The target was the divalent cation tolerance protein from Streptomycetaceae.

Target sequence: MSDEARILTVLTTTDDEAKARELAAGAIRQRVAACAQISAPVTSVYRWEGEVQSDPEWQVLFKTGEARYDDLEAYIRQAHDYDVPEIIATRVVRGGADYLAWVVEETSAPGT

Starting binder: GLSPAEEAAEEAQRERRARLRDLALAIIENDRAGAASEADRETLRRIAERYESGVGPNYAASRGDYKALKRLPRKYGKEPLVPLV

This is the structural model for those sequences.
Amino acid sequence: MSDEARILTVLTTTDDEAKARELAAGAIRQRVAACAQISAPVTSVYRWEGEVQSDPEWQVLFKTGEARYDDLEAYIRQAHDYDVPEIIATRVVRGGADYLAWVVEETSAPGT
Amino acid sequence: GLSPAEEAAEEAQRERRARLRDLALAIIENDRAGAASEADRETLRRIAERYESGVGPNYAASRGDYKALKRLPRKYGKEPLVPLV
């Protein structure tokens, strides 16, 4: 199979659209992600204090090189409002070659 | 060393825990008129306790705690403090 650099999509969720925008923009500025999509509001359903809750959240989906994952996770943990944020990664098993190459380039150290 | 980013994240987490604990306690302290129900006050105390220990909330509590800290002051008609961030 391929020896090429691996790409991840990384998902986090927050309860504030402005925070979602901040998380996305900061990750791009630091080159720990190449891009991110911010969802329309989703409904989160979960148990808290013994009761099922139903309230809105925003998802942020990042694309990054696997080599940058630890830095991206640390960034999200630093910038997020939740003490224990949702951070999950999914491997991109295939994609358009030019797009994937772009993701690697954007998450590489510029002008080292 | 090799994890300056991880060190920064841990420091940010410690600072956030302290701010969330202080916010929970401040909401109680600033409710001199007693607008908050007993249930809401108990919830705020539990939140403060979770963030005081240094261990912090688990994932399930973390989301709900943060949302409650934003919601409860608005329920009482005033933003009591600087925004949570």

All structures and binding effects described here were predicted by computation, not measured.

The first variant carried K67E. Binder Lys67, in helix 3, had formed salt bridges with target Asp55 and Glu57 and lain against Asp15. Predicted direction of binding: steeply downward, so the starting design remained the baseline. The variant could not be placed reliably on the target, probably because a carboxylate now faced three acidic side chains.

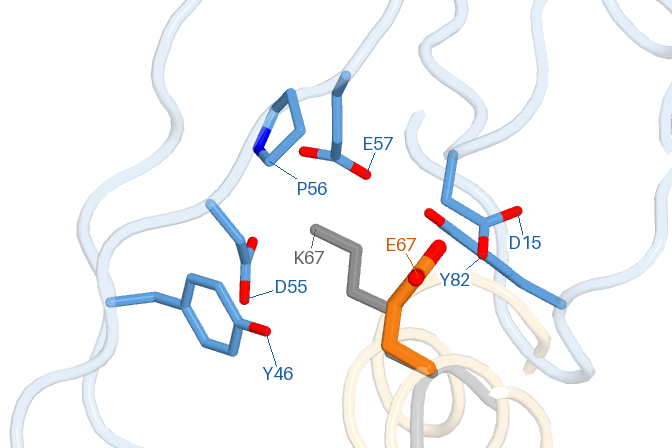
K67E laid onto the earlier design's pose near target Asp15, Asp55 and Glu57, with the old side chain gray, the new one orange and target residues blue. Throughout, dashed lines are the polar contacts of just the one model drawn; only those that persist from model to model count as bonds in the text.

Y66W enlarged the neighboring Tyr66, which had rested on target Asp15, Asp81 and Tyr82 and hydrogen-bonded to Asp81. In modelled binding, the variant was on par with the baseline and was not kept. Tryptophan still covered Asp81 and Tyr82 but bonded to Asp15, suggesting that either aromatic hydrogen-bond donor could serve.

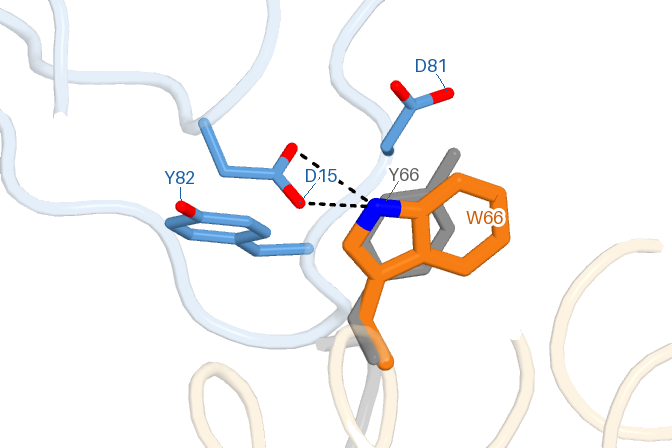
Y66W with target Asp15, Asp81 and Tyr82.

G64M added a side chain in helix 3 where Gly64 had grazed target Tyr46 and Trp48. This binder was predicted to stick less well than the baseline. No dependable binding arrangement emerged; there may have been too little room for methionine beside those rings.

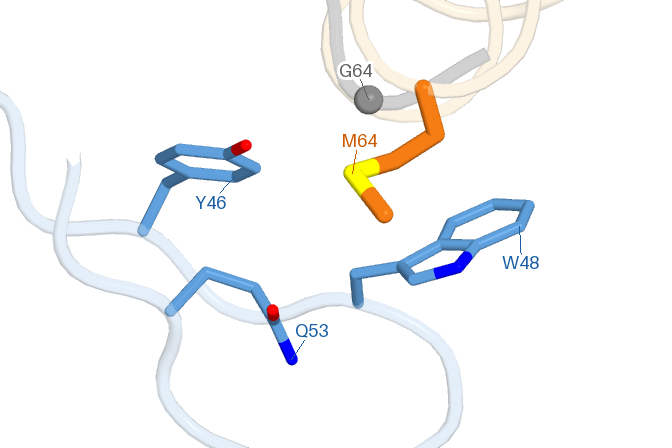
G64M with target Tyr46, Trp48 and Gln53.

R71V replaced Arg71, further along helix 3, which had only brushed target Trp48. Computed binding moved upward, and the variant became the baseline. Valine made no lasting target contact. Binder Arg63 gained a salt bridge to target Asp55 and a hydrogen bond to Tyr82, while binder Lys67 let go of Asp15 and Glu57. The benefit therefore seemed indirect.

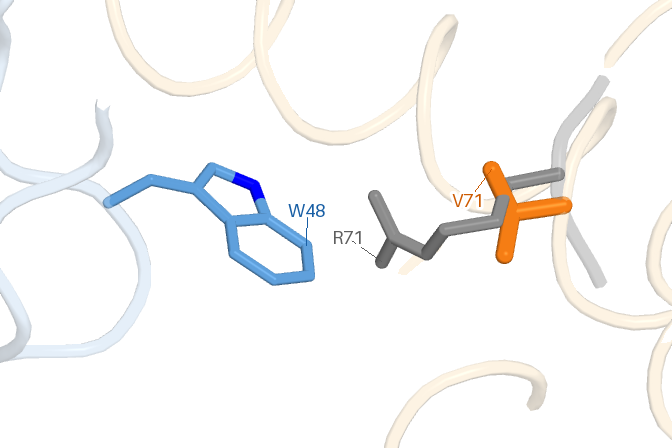
R71V with target Trp48.

R16L changed Arg16 in helix 1, which had hydrogen-bonded to the backbone of target Arg77, His80 and Tyr82. For expected binding, the variant was inferior to the baseline. Leucine hardly reached the target, and binder Ala9 lost contact with Arg77. A hydrocarbon side chain presumably could not replace a guanidinium group donating to backbone carbonyls.

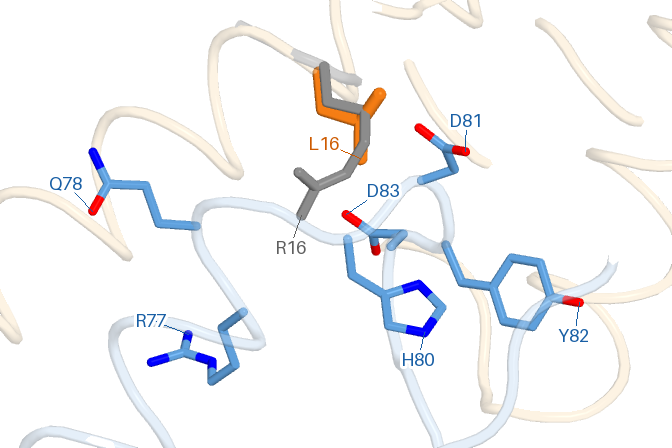
R16L with target Arg77, His80, Asp81, Tyr82 and Asp83.

A5E and A9F came together in helix 1. Ala5 had skimmed target Asp71 and Ala74, while Ala9 had nestled against Ala74, Arg77 and Gln78. The binder bearing both was predicted to hold on far more weakly than the baseline. Glu5 found no consistent partner, Phe9 retained only Arg77, and binder Ala12, Gln13 and Arg16 all lost contacts. The ring may have pried the helices apart, though neither mutation was tested alone.

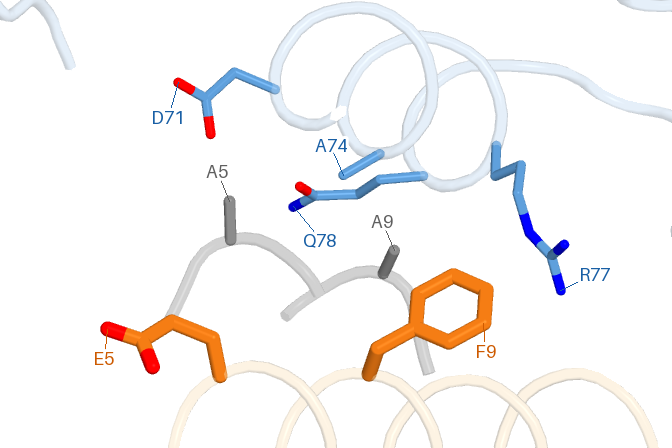
A9F and A5E with target Asp71, Ala74, Arg77 and Gln78.

Y59I substituted Tyr59 in helix 3, which had lain across target Val84, Pro85 and Glu86. Predicted binding went down relative to the baseline. Isoleucine touched Asp83 and Val84 instead, and binder Arg63 traded its bonds to target Asp55 and Tyr82 for ones to Thr13 and Glu86. The shorter, branched side chain probably covered this loop less well than a ring.

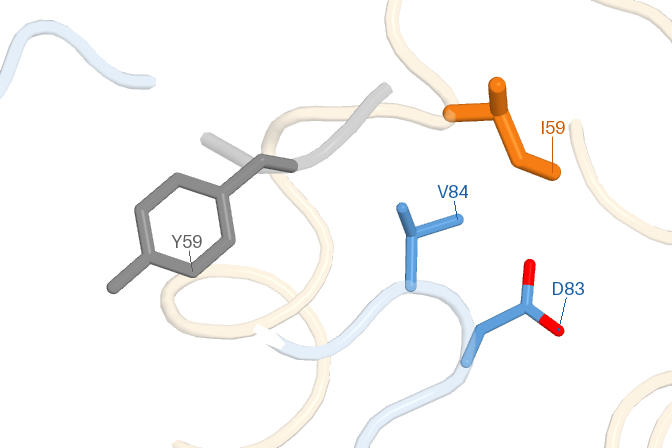
Y59I with target Asp83 and Val84, the old binder laid onto the new pose.

D65H altered Asp65 in helix 3, which had hydrogen-bonded to target Trp48 while sitting near the like-charged Glu49. Modelled binding fell short of the baseline. Histidine leaned on Trp48 without the hydrogen bond, binder Thr43 left Trp48, and binder Arg50 lost its salt bridge to Glu49. Aspartate's bond apparently mattered more than the nearby repulsion.

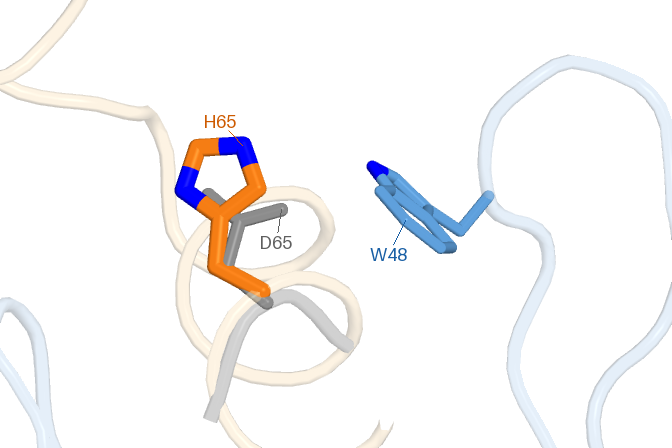
D65H with target Trp48.

R63Y replaced Arg63 in helix 3, which had paired with target Asp55 and Glu57, hydrogen-bonded to Tyr82 and packed against Tyr46. This binder was expected to attach much more poorly than the baseline. Its position on the target was uncertain. Tyrosine could offer packing, but lacked the positive charge that this acidic patch seemed to need.

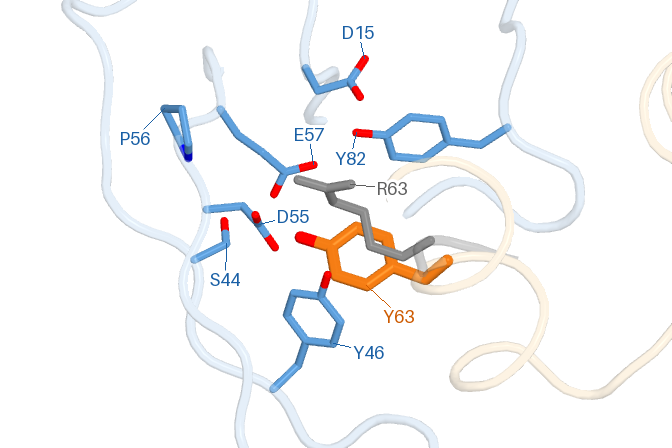
R63Y with target Tyr46, Asp55, Glu57 and Tyr82.

P57I and A61S were introduced together. Pro57, in the loop before helix 3, had rested on target Asp83, and Ala61, within that helix, had grazed Trp48. Predicted binding rose, making this the new baseline. Both replacements kept much the same contacts. Among shifts elsewhere, binder Arg16 gained a salt bridge to target Asp83 and binder Tyr59 a hydrogen bond to Glu57, while binder Gln13 lost its bond to the Asp83 backbone. The interface may have resettled, but neither mutation could be credited individually.

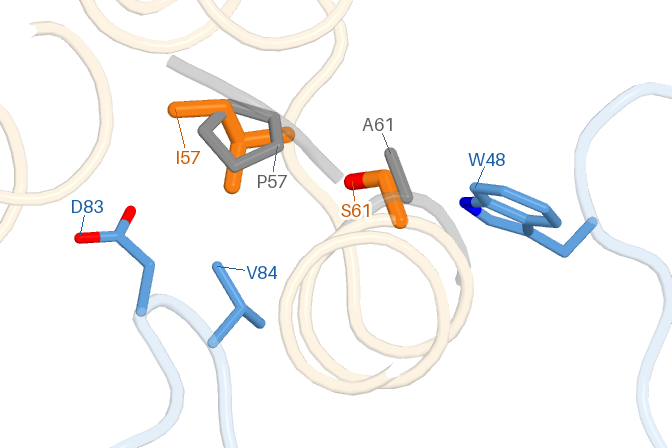
P57I and A61S with target Trp48, Asp83 and Val84.

I57M revisited the loop position, where Ile57 had packed against target Asp83. In computed binding, the variant was superior to the baseline and replaced it. Methionine also lay on Asp83. Binder Gln13 recovered its backbone hydrogen bond and binder Ser62 gained packing on Asp83, although binder Arg16 and Tyr51 lost contacts there. A flexible, unbranched side chain perhaps let its neighbors fit better.

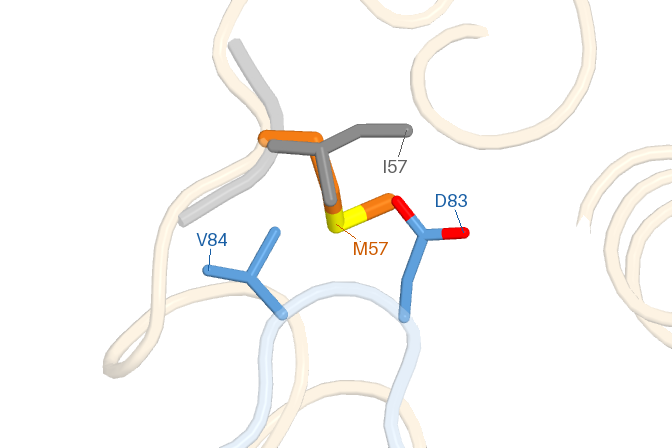
I57M with target Asp83 and Val84.

R17H changed Arg17 in helix 1, which had formed a salt bridge with target Asp83. The resulting binder was predicted to grip far less tightly than the baseline. Histidine still touched Asp83 and hydrogen-bonded to it, but the salt bridge was gone. A shorter, mostly neutral side chain was apparently a poor substitute for a full charge.

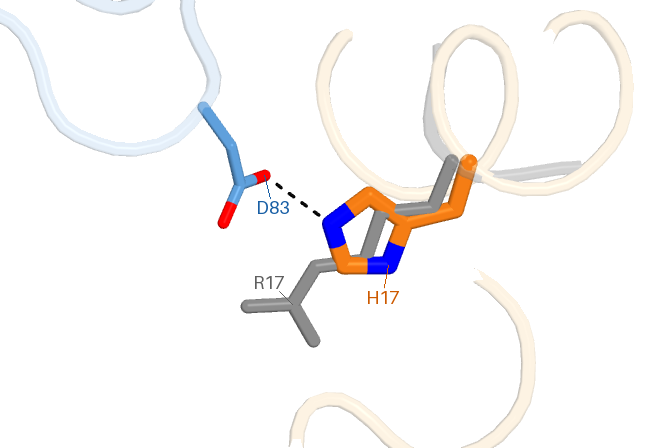
R17H with target Asp83.

A5G and R50W were combined. Ala5 had made only glancing contact with target Asp71 and Ala74, whereas Arg50, in helix 2, had salt-bridged to Glu49. Expected binding dropped sharply from the baseline. Gly5 barely met Ala74, and Trp50 only skimmed Trp48 and Glu49. The lost ion pair was a plausible cause, though glycine could also have loosened helix 1.

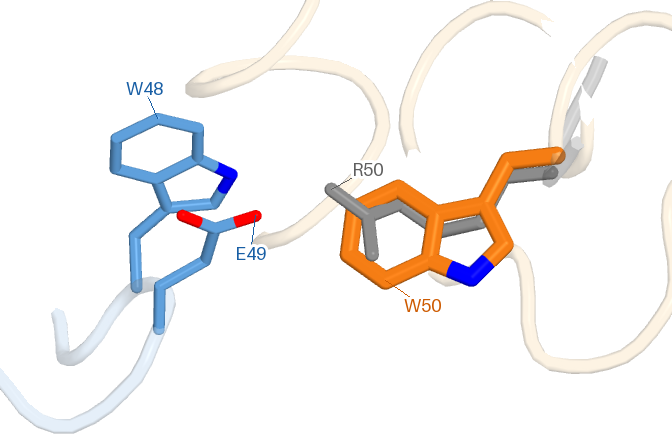
R50W with target Trp48 and Glu49.

E6M removed the charge of Glu6 in helix 1, which had sat close to the likewise acidic target Asp70. Modelled binding was about level with the baseline, which stayed in place. Methionine packed against target Ala74, but binder Ala9 lost touch with Gln78. Any repulsion from Asp70 had probably been mild.

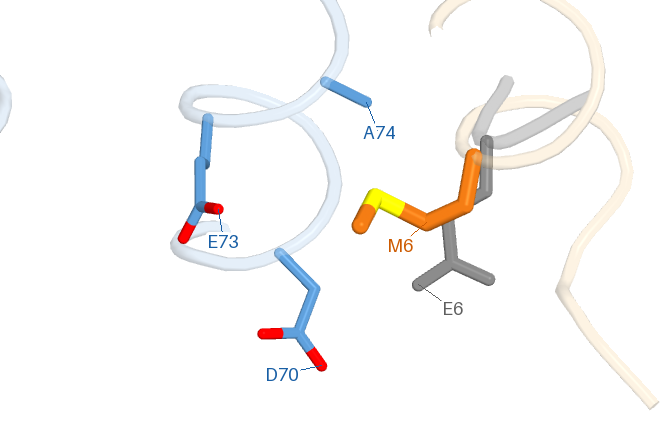
E6M with target Asp70, Glu73 and Ala74.

D65E lengthened Asp65, the hydrogen-bond partner of target Trp48, by one methylene. This binder was predicted to stick less firmly than the baseline. Like histidine, glutamate packed on Trp48 without bonding to it, and binder Thr43 and Arg50 again lost their contacts, now joined by Ala68. Since the charge was unchanged, aspartate's short reach seemed to be what mattered.

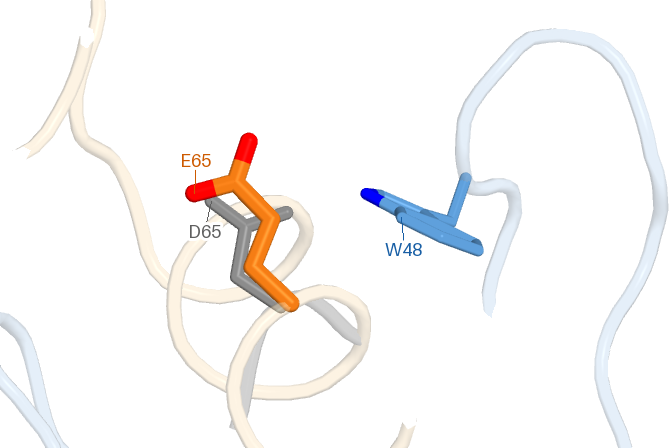
D65E with target Trp48.

E6A trimmed back Glu6, the acidic neighbor of target Asp70. Computed binding showed no clear movement, and the baseline was retained. Alanine only brushed target Ala74. Together with the methionine result, this suggested a tolerant position at the edge of the interface.

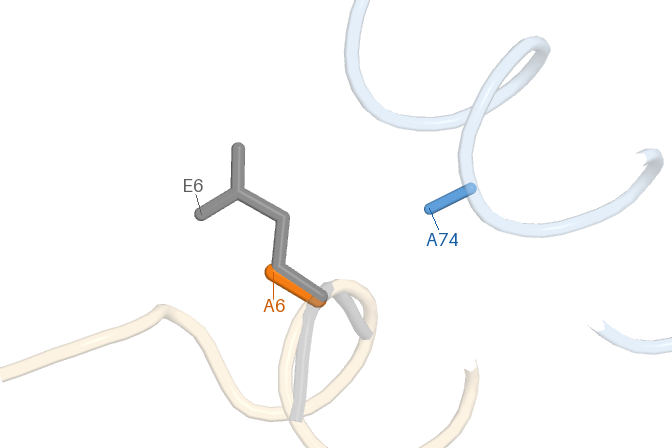
E6A with target Ala74.

Y51F and S62K were made together. Tyr51, in helix 2, had lightly touched target Asp83; Ser62, in helix 3, had packed on Asp83 and hydrogen-bonded to the Val84 backbone. For predicted binding, the variant ranked far below the baseline. No trustworthy complex was obtained. Lysine may have been too long for serine's niche despite the acid nearby, but its effect could not be separated from the loss of the tyrosine hydroxyl.

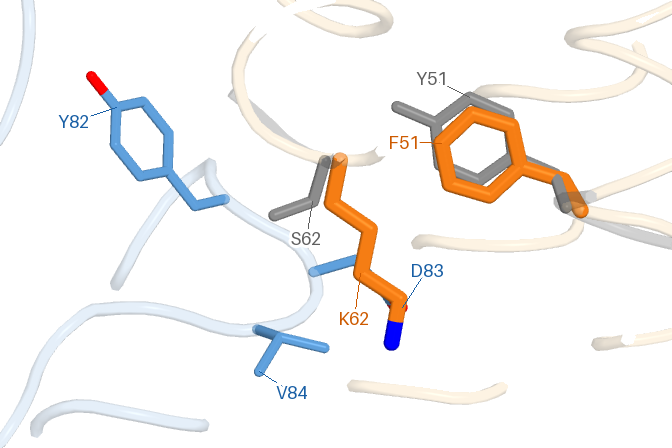
S62K and Y51F with target Tyr82, Asp83 and Val84.

A9L and G64Y enlarged two small residues. Ala9 had fitted against target Ala74, Arg77 and Gln78, and Gly64 had grazed Tyr46 and Trp48. The binder bearing them was expected to bind much worse than the baseline. Leu9 lost Ala74, Tyr64 reached Trp48 and Gln53, and binder Gln13 came away from target Asp83. Despite added packing around Trp48, bulk at either site may have displaced the binder, consistent with the earlier enlargements.

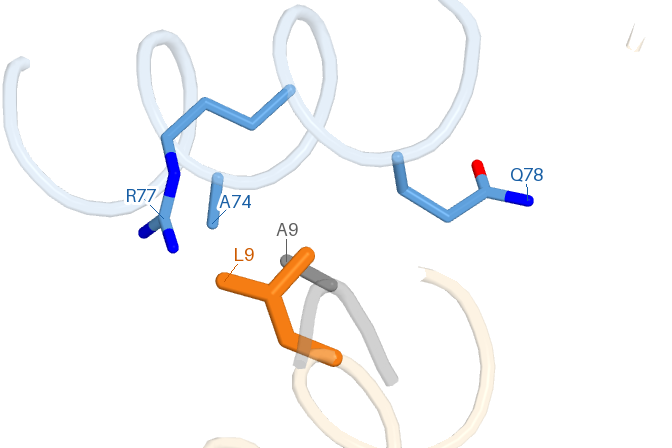
A9L with target Ala74, Arg77 and Gln78.

The best design was the baseline established by I57M, carrying P57M, A61S and R71V relative to the start. It was predicted to bind far better than the starting binder, with a confidently modelled interface.

Final binder: GLSPAEEAAEEAQRERRARLRDLALAIIENDRAGAASEADRETLRRIAERYESGVGMNYASSRGDYKALKVLPRKYGKEPLVPLV

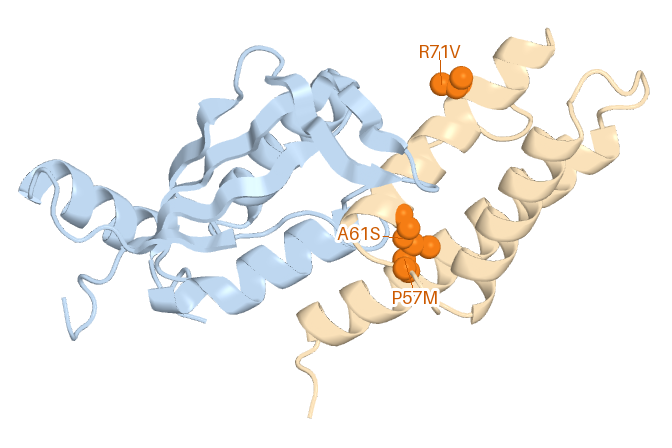
The whole final complex, with the target pale blue, the binder pale orange and side chains differing from the start as orange spheres.

Overall, the predictions favored positive charge against this acidic target: binder Arg63 and Lys67 at target Glu57 and Asp55, Arg17 at Asp83 and, less certainly, Arg50 at Glu49. They also favored binder Arg16 for bonding to the target backbone, Asp65 for its short hydrogen bond to target Trp48, and tyrosine over isoleucine at binder position 59. Binder position 66 accepted tyrosine or tryptophan, and position 6 was permissive. The gains came at positions with little direct contact, including methionine at 57 and valine at 71.

The predictions disfavored removing or reversing those positive charges, replacing binder Asp65 with a longer side chain, and adding bulk at binder Gly64. Small residues also looked safer at binder positions 9 and 62, although that evidence came only from paired mutations.